The target was Cupin, from Caulobacter.

Target sequence: MFRTALLVSSAFAASAALAQGAPVATPRGSFTATNSGQPIMPPAGPVQVTVQTVTFAAGAVLPAHRHPYTRYGYVLSGRIRVDNLGTGQSEVFATGQPVIEAIGQWHSGTALEPTTLLVIDQVPPGQGNIEMKPR

Starting minibinder: PSPEMKRNIKILPKLVKQAKEAISKVPSPRLKKKYKRDFKGIVGRAIKFIKEGDLDEVKIELYMLAFLILVAQMNQ

The two are predicted to dock like this:
Amino acid sequence: MFRTALLVSSAFAASAALAQGAPVATPRGSFTATNSGQPIMPPAGPVQVTVQTVTFAAGAVLPAHRHPYTRYGYVLSGRIRVDNLGTGQSEVFATGQPVIEAIGQWHSGTALEPTTLLVIDQVPPGQGNIEMKPR
Amino acid sequence: PSPEMKRNIKILPKLVKQAKEAISKVPSPRLKKKYKRDFKGIVGRAIKFIKEGDLDEVKIELYMLAFLILVAQMNQ
Repeated sequence: MFRTALLVSSAFAASAALAQGAPVATPRGSFTATNSGQPIMPPAGPVQVTVQTVTFAAGAVLPAHRHPYTRYGYVLSGRIRVDNLGTGQSEVFATGQPVIEAIGQWHSGTALEPTTLLVIDQVPPGQGNIEMKPR
Repeated sequence: PSPEMKRNIKILPKLVKQAKEAISKVPSPRLKKKYKRDFKGIVGRAIKFIKEGDLDEVKIELYMLAFLILVAQMNQ
């Protein structure tokens, strides 16, 4: 009397990706305008893209300056107040917020706490993207 | 000078050294020349306002110099 023992195959074939669930997109913003309401106008020709992090101590002041080209920021941690000197508007950006920087408008900044910004510039090659306001 | 003015005067040489170093590392000759010009303007005004005892203007120029260091670093 021959009884074949049935081996139980593995209960599941799970990859780390399947066990973790499908990819998820979490919105952080979708923009057609800068923080001051200008259309986002990138340079027409080829650009150099620069990606940097910048750290500020609490109370650090960024004096009046402007960006002649597109700059996208993201607050990785902290809080910064941006004062637009052309429009008179002030806005606070905190951890997890994108910053769609005004193009060509004079502004200043104040770090309200220790702050780390991710900064992405789109600049024609060989150009800078910060103009300090003349005194 | 006030205690705050004395502290700001002590900070200036440190920022000057850092700015010279950061600007020297900028590879673009055009930007390096621009930042050297900005540097000379800032330091000249800082010294002028120190002599005049204008603490508010000295602080502005120190922030300008710190910001120039950042600007130079961003273009290295």

All structures and binding changes here were computed by a structure prediction model, and none was measured.

## Design 1: E61D+L68F

E61D+L68F lowered predicted affinity. On the binder's third helix, the shorter D61 kept the salt bridge to target R135, and the bulkier F68 still lay against target M132. Binder S28 and Y63 gained hydrogen bonds to the target backbone, but binder M64, F67 and L70 lost contact with target R135, I130 and V54, respectively. The lost packing may have outweighed the new bonds.

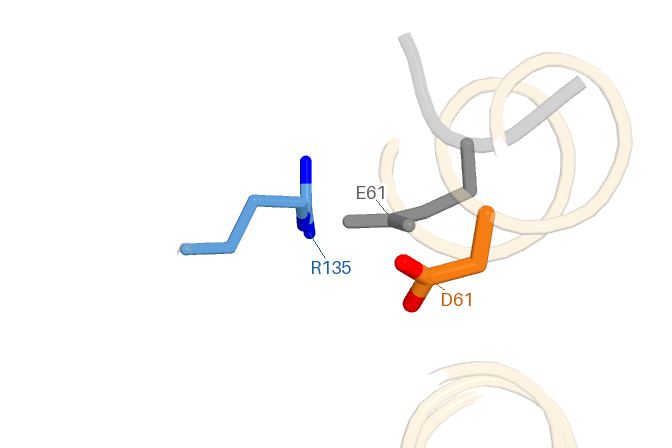
E61D beside target R135, with the old side chain in gray, the new one in orange and the target in blue. The close-ups each come from a single predicted structure, whose polar contacts are dashed; the discussion ignores those that don't recur across predictions.

## Design 2: P1S+I60E

With P1S+I60E, predicted binding was improved. Position 1, at the binder's tip, had no steady target contact before or after. In helix 3, E60 rested against target R135 as isoleucine had. An acid beside that arginine is a plausible source of the gain, though no new salt bridge appeared and neither swap was tested alone. This design became the parent.

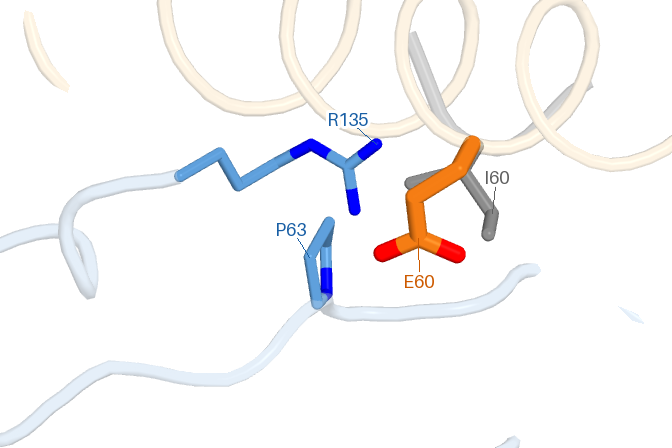
I60E with target P63 and R135.

## Design 3: F67N

F67N caused a large predicted loss. The parent's helix 3 phenylalanine had nestled among target L62, P63, H65, I130 and M132. With asparagine, the model could not place the binder reliably, suggesting that a small polar side chain could not fill this mostly nonpolar patch.

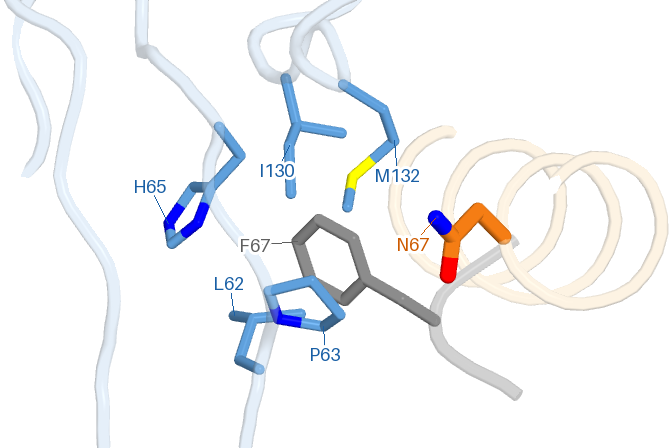
F67N with target L62, P63, H65, I130 and M132.

## Design 4: M74F+N75Q

M74F+N75Q was computed to be unfavorable. Near the end of helix 3, F74 kept methionine's contacts with target Q52 and V54 and reached target R71 and I130, but lost the backbone hydrogen bond to Q52. Q75, like asparagine, only grazed the target loop around G128. The missing bond may have mattered more than the wider contact.

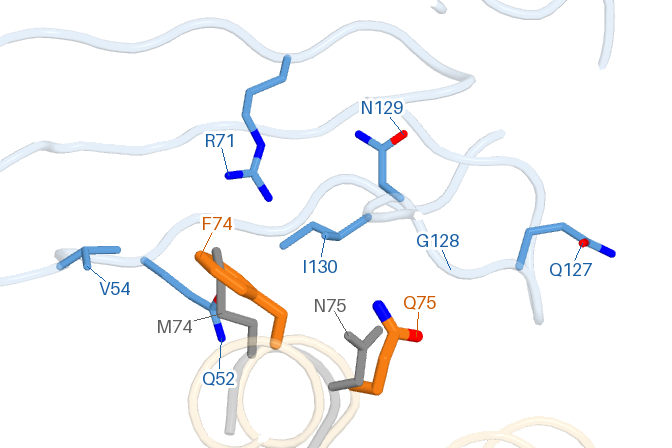
M74F+N75Q with target Q52, V54, R71, I130 and nearby loop residues.

## Design 5: R30K

Predicted binding was essentially unchanged by R30K. The helix 2 arginine had hydrogen-bonded to target Q127, whereas lysine merely brushed it, so that bond appeared dispensable.

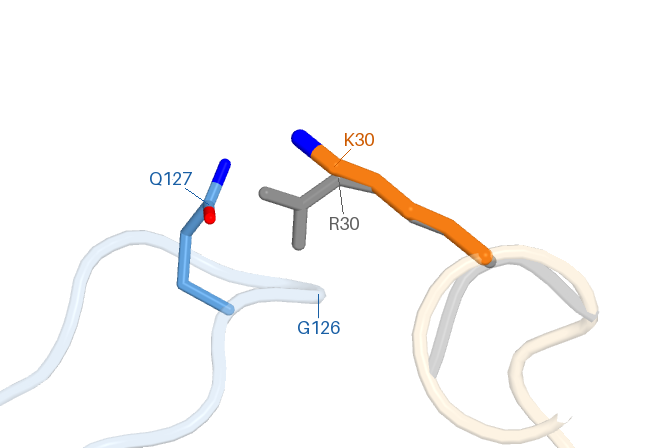
R30K with target G126 and Q127.

## Design 6: Y63E+M64L

Y63E+M64L left predicted affinity about level. In helix 3, E63 still touched target V61, and L64 took over methionine's contacts with target P63, M132 and R135. Binder E60 gained a salt bridge to R135 while binder R45 lost its packing there. The preserved contacts fitted the neutral result, and the parent was kept.

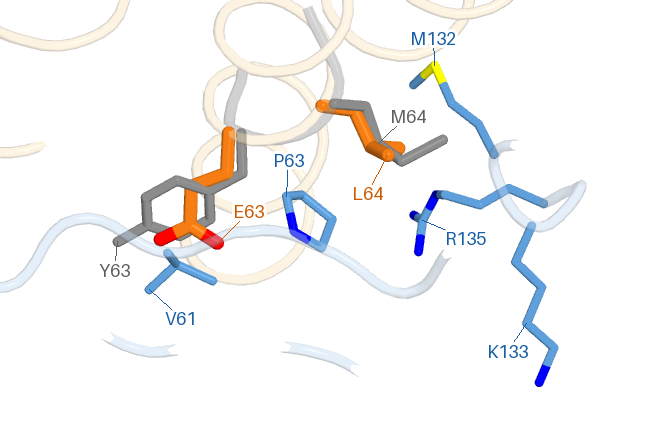
Y63E+M64L with target V61, P63, M132, K133 and R135.

## Design 7: F49V+E57K

The F49V+E57K design was less likely to bind, by the model. Valine gave up a marginal contact between helix 2 and target R135. Lysine removed the salt bridge from position 57 in helix 3 to the same arginine. Binder E60 formed one instead, while binder E61 lost its packing there. The charge reversal was the likelier cause, though it was not isolated.

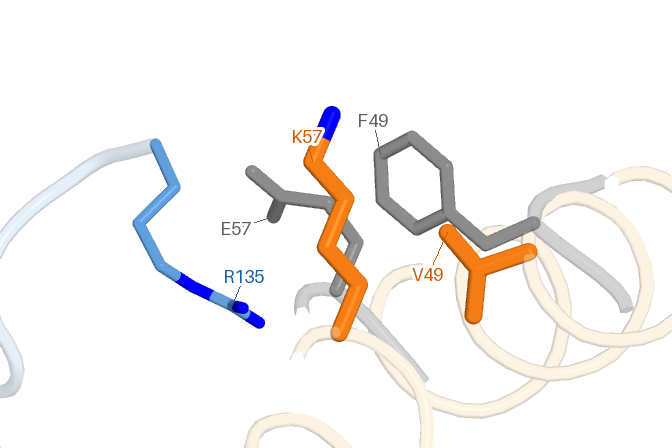
F49V+E57K with target R135.

## Design 8: L70K

Predicted affinity was lower with L70K. Leucine in helix 3 had sat against V54 on a target strand, but lysine only skimmed target T55, and binder M74 lost its backbone hydrogen bond to target Q52. A charged side chain probably suited this nonpolar spot poorly.

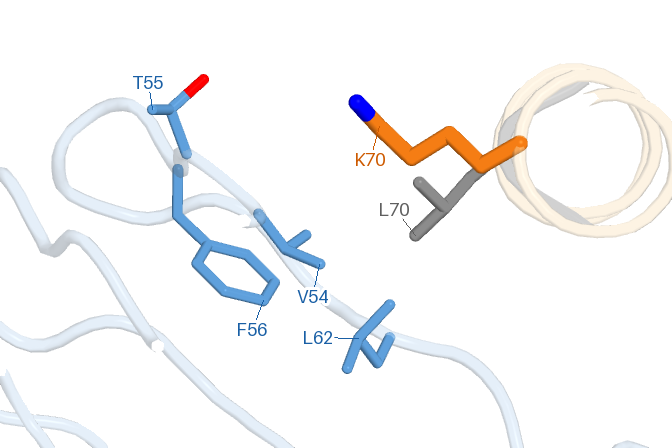
L70K with target V54, T55, F56 and L62.

## Design 9: L68S+V71F

L68S+V71F sharply reduced predicted binding. In helix 3, S68 still touched target M132, while F71 spread from valine's partner, target I130, onto target P63, H65 and M132. Binder F67 lost H65 and I130, suggesting that the new ring crowded it, although the smaller serine may also have contributed. New hydrogen bonds from binder Y35 and Y63 to the target backbone did not compensate.

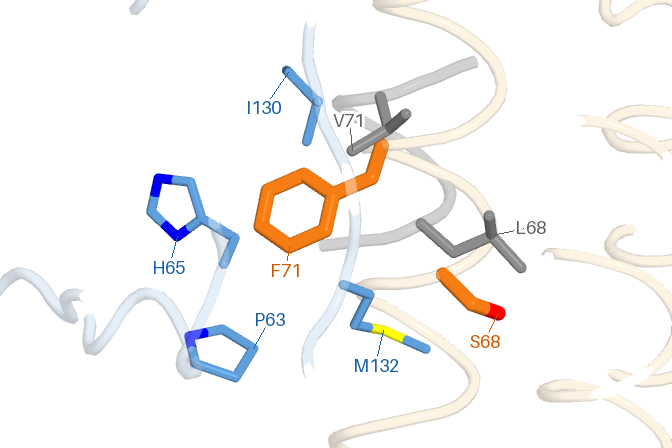
L68S+V71F with target P63, H65, I130 and M132.

## Design 10: F49A+E61Y

F49A+E61Y gave a predicted loss. Alanine dropped the faint contact from position 49 to target R135. Y61 still lay along that arginine, but offered a neutral hydrogen bond in place of a salt bridge, perhaps a poorer match for its charge. Binder R45 also lost contact with R135, while binder E60 gained a salt bridge to it.

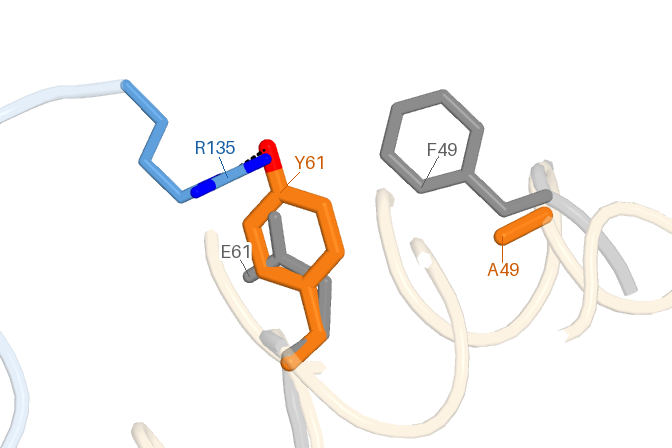
F49A+E61Y with target R135.

## Design 11: R45E

Predicted affinity was much lower with R45E. The helix 2 arginine had sat close to target R135 despite their like charges. Glutamate removed that pairing and stayed in contact, but formed no salt bridge. Binder E57 lost its bridge to R135, and binder E61 and M64 lost their packing there. R45 may have helped organize the binder's acids around the target arginine.

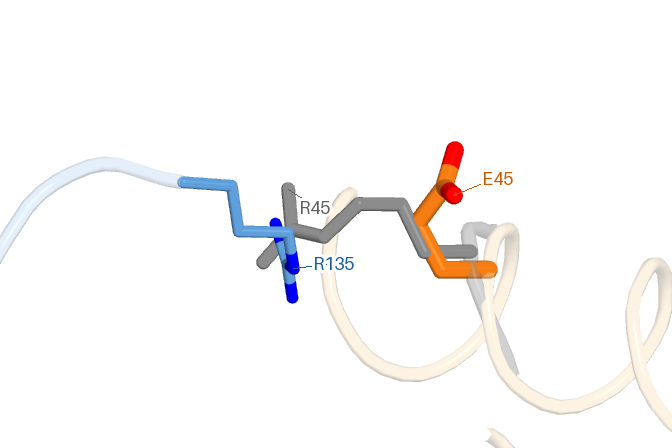
R45E with target R135.

## Design 12: F49Y

F49Y made no real difference to predicted binding. Either ring only just reached target R135, so the added hydroxyl apparently had little to offer. It was not carried forward.

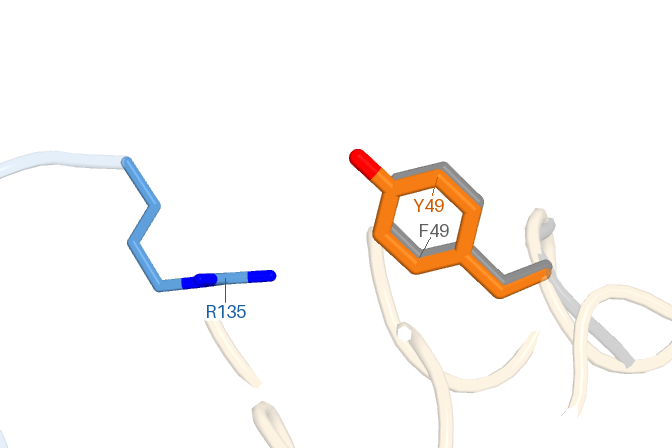
F49Y with target R135.

## Design 13: L70F

L70F was computed to be strongly unfavorable. Phenylalanine kept leucine's contact with target V54 and added target L62, but binder F67 lost target I130 and binder R45 lost its packing against target R135. The ring may have been too bulky. Together with L70K, this suggested that both size and nonpolar character mattered here.

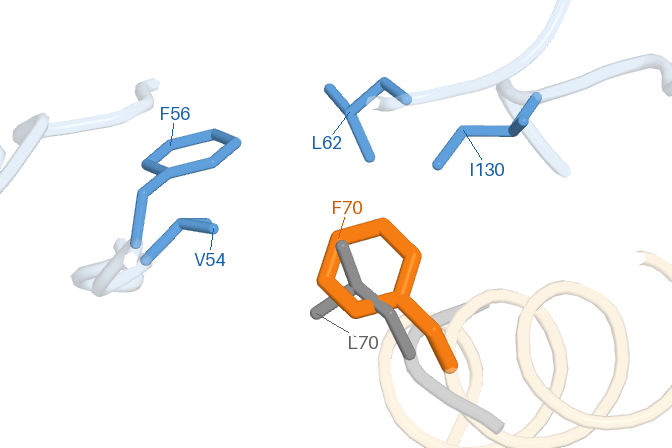
L70F with target V54, F56, L62 and I130.

## Design 14: D38Y

D38Y raised predicted affinity. The helix 2 aspartate had made no steady target contact. Tyrosine reached target M132, lying against it and hydrogen-bonding to its backbone. A nonpolar ring with a polar tip likely suited a loop offering both a greasy side chain and free backbone groups. This design became the parent.

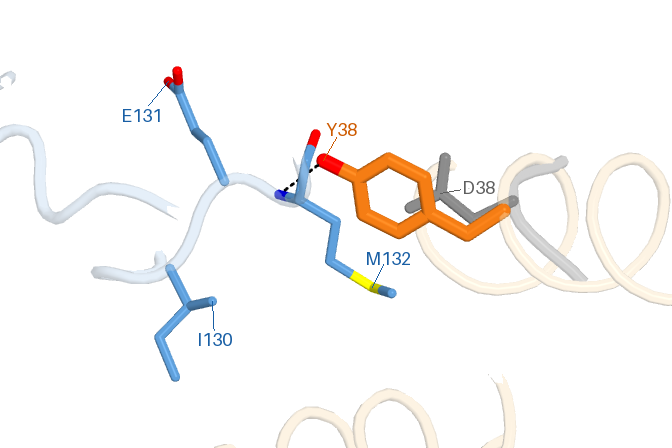
D38Y with target I130, E131 and M132.

## Design 15: E61D+F67H

Predicted binding was reduced by E61D+F67H. D61 kept the salt bridge to target R135 but lost glutamate's packing against it. H67 held on to target L62, P63, H65 and M132 but not I130. A smaller, more polar ring probably filled the patch less well, in line with F67N, though either swap could have been responsible.

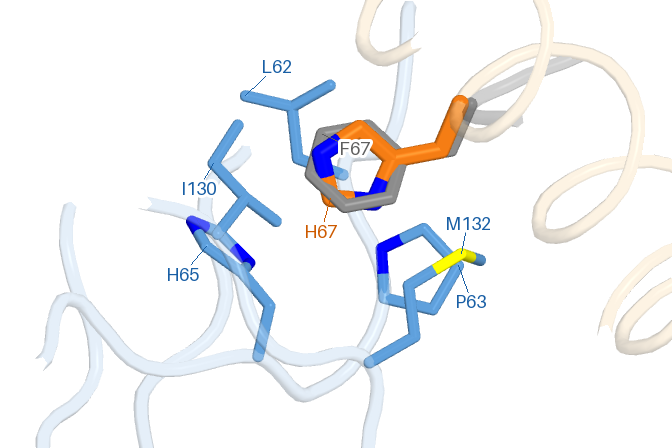
F67H with target L62, P63, H65, I130 and M132.

## Design 16: E57D

With E57D, predicted affinity held about steady. The shorter acid still formed the salt bridge to target R135, suggesting that charge mattered more than length here. The parent kept E57.

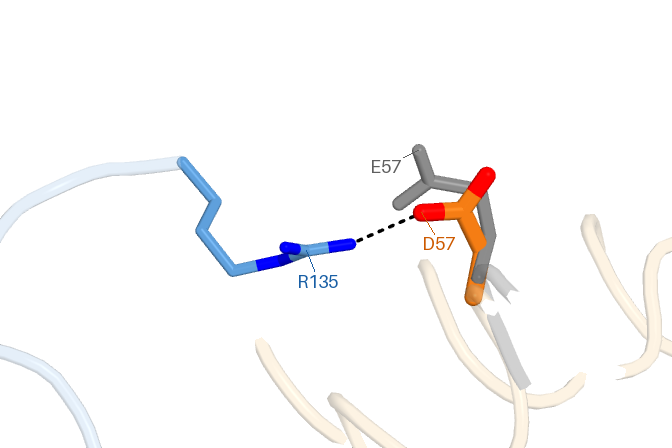
E57D with target R135.

## Design 17: R45E

R45E, now on the parent carrying Y38, produced a predicted loss, milder than before. Glutamate again touched target R135 without a salt bridge, and binder M64 again lost contact with that arginine. The E57 bridge survived this time, which may explain the smaller effect.

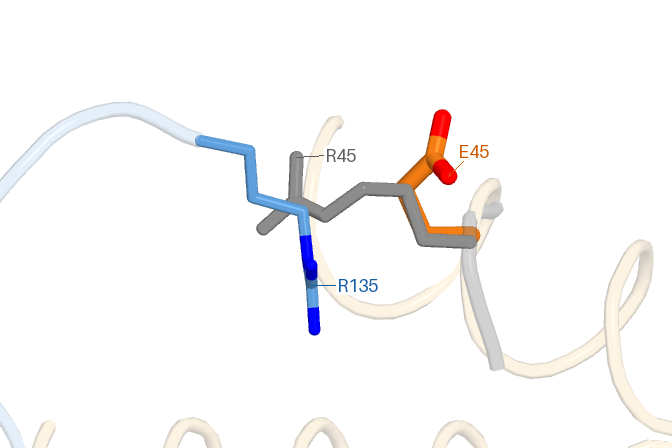
R45E with target R135.

## Design 18: Y63E+N75D

Y63E+N75D made the binder more likely to bind, by the model. E63 retained tyrosine's contact with target V61, D75 lightly touched target Q127 and G128, and binder E60 gained a salt bridge to target R135. That bridge had also appeared with the neutral Y63E+M64L, so the contacts did not fully explain the gain, and neither swap could be credited alone. Both were carried into the new parent.

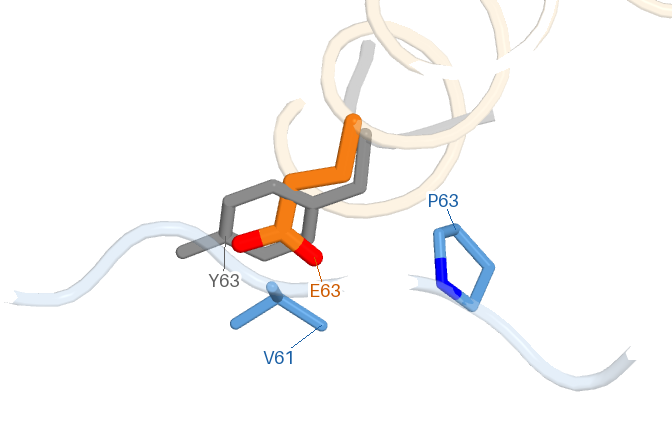
Y63E with target V61 and P63.

## Design 19: E63K+L68R

E63K+L68R led to a steep drop in predicted affinity. In the parent, E63 had touched target V61 and L68 had lain against target M132, but the variant had no dependable bound structure. Placing a charge against methionine, or making helix 3 more positive near target R135, could each have contributed.

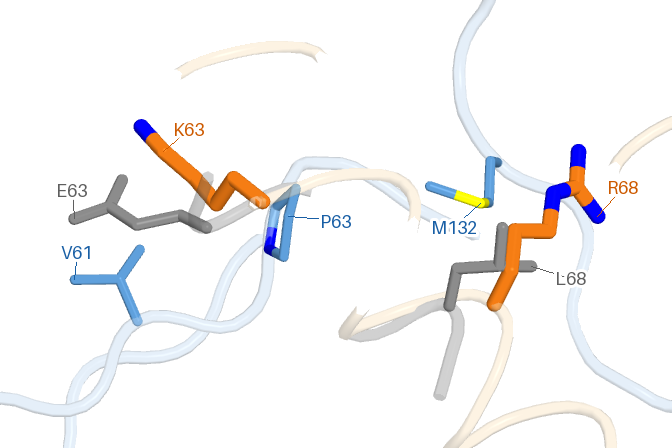
E63K+L68R with target V61, P63 and M132.

## The final design and the target's preferences

Design 18 was the best overall, carrying P1S+D38Y+I60E+Y63E+N75D. Its predicted binding was far better than that of the starting design, and its interface was modelled with confidence.

Final sequence: SSPEMKRNIKILPKLVKQAKEAISKVPSPRLKKKYKRYFKGIVGRAIKFIKEGDLDEVKEELEMLAFLILVAQMDQ

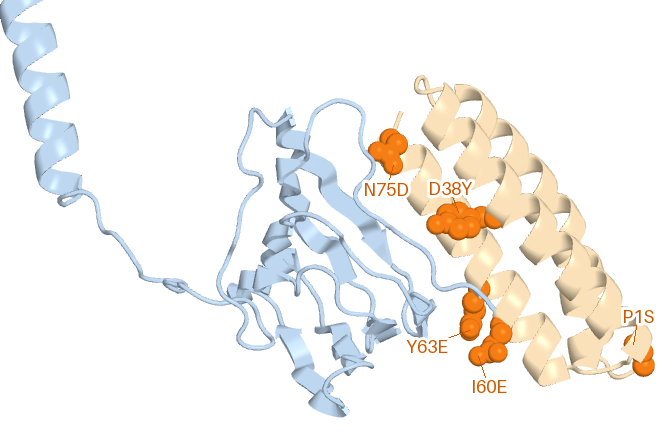
The final complex, with the target in pale blue, the binder in pale orange and side chains that differ from the start as orange spheres.

The predictions favored a nonpolar face on binder helix 3, centered on F67 in the patch formed by target L62, P63, H65, I130 and M132. Around it, they favored medium-sized nonpolar side chains: methionine or leucine at 64, L68 against target M132, L70 against target V54 and F56, V71 against target I130, and M74 with its backbone bond to target Q52. On helix 2, they favored Y38 reaching target M132.

Target R135 was best served, in the model, by acids at binder positions 57, 60 and 61, with R45 retained despite its like charge. Position 57 accepted either acid, and lysine at 30 and tyrosine at 49 were tolerated.

The predictions argued most clearly against asparagine at 67, lysine or phenylalanine at 70, and glutamate at 45. On the weaker evidence of paired swaps, they also disfavored histidine at 67, aromatic rings at 71 or 74, replacing E61 or L68, and positive charges at 57 or 63.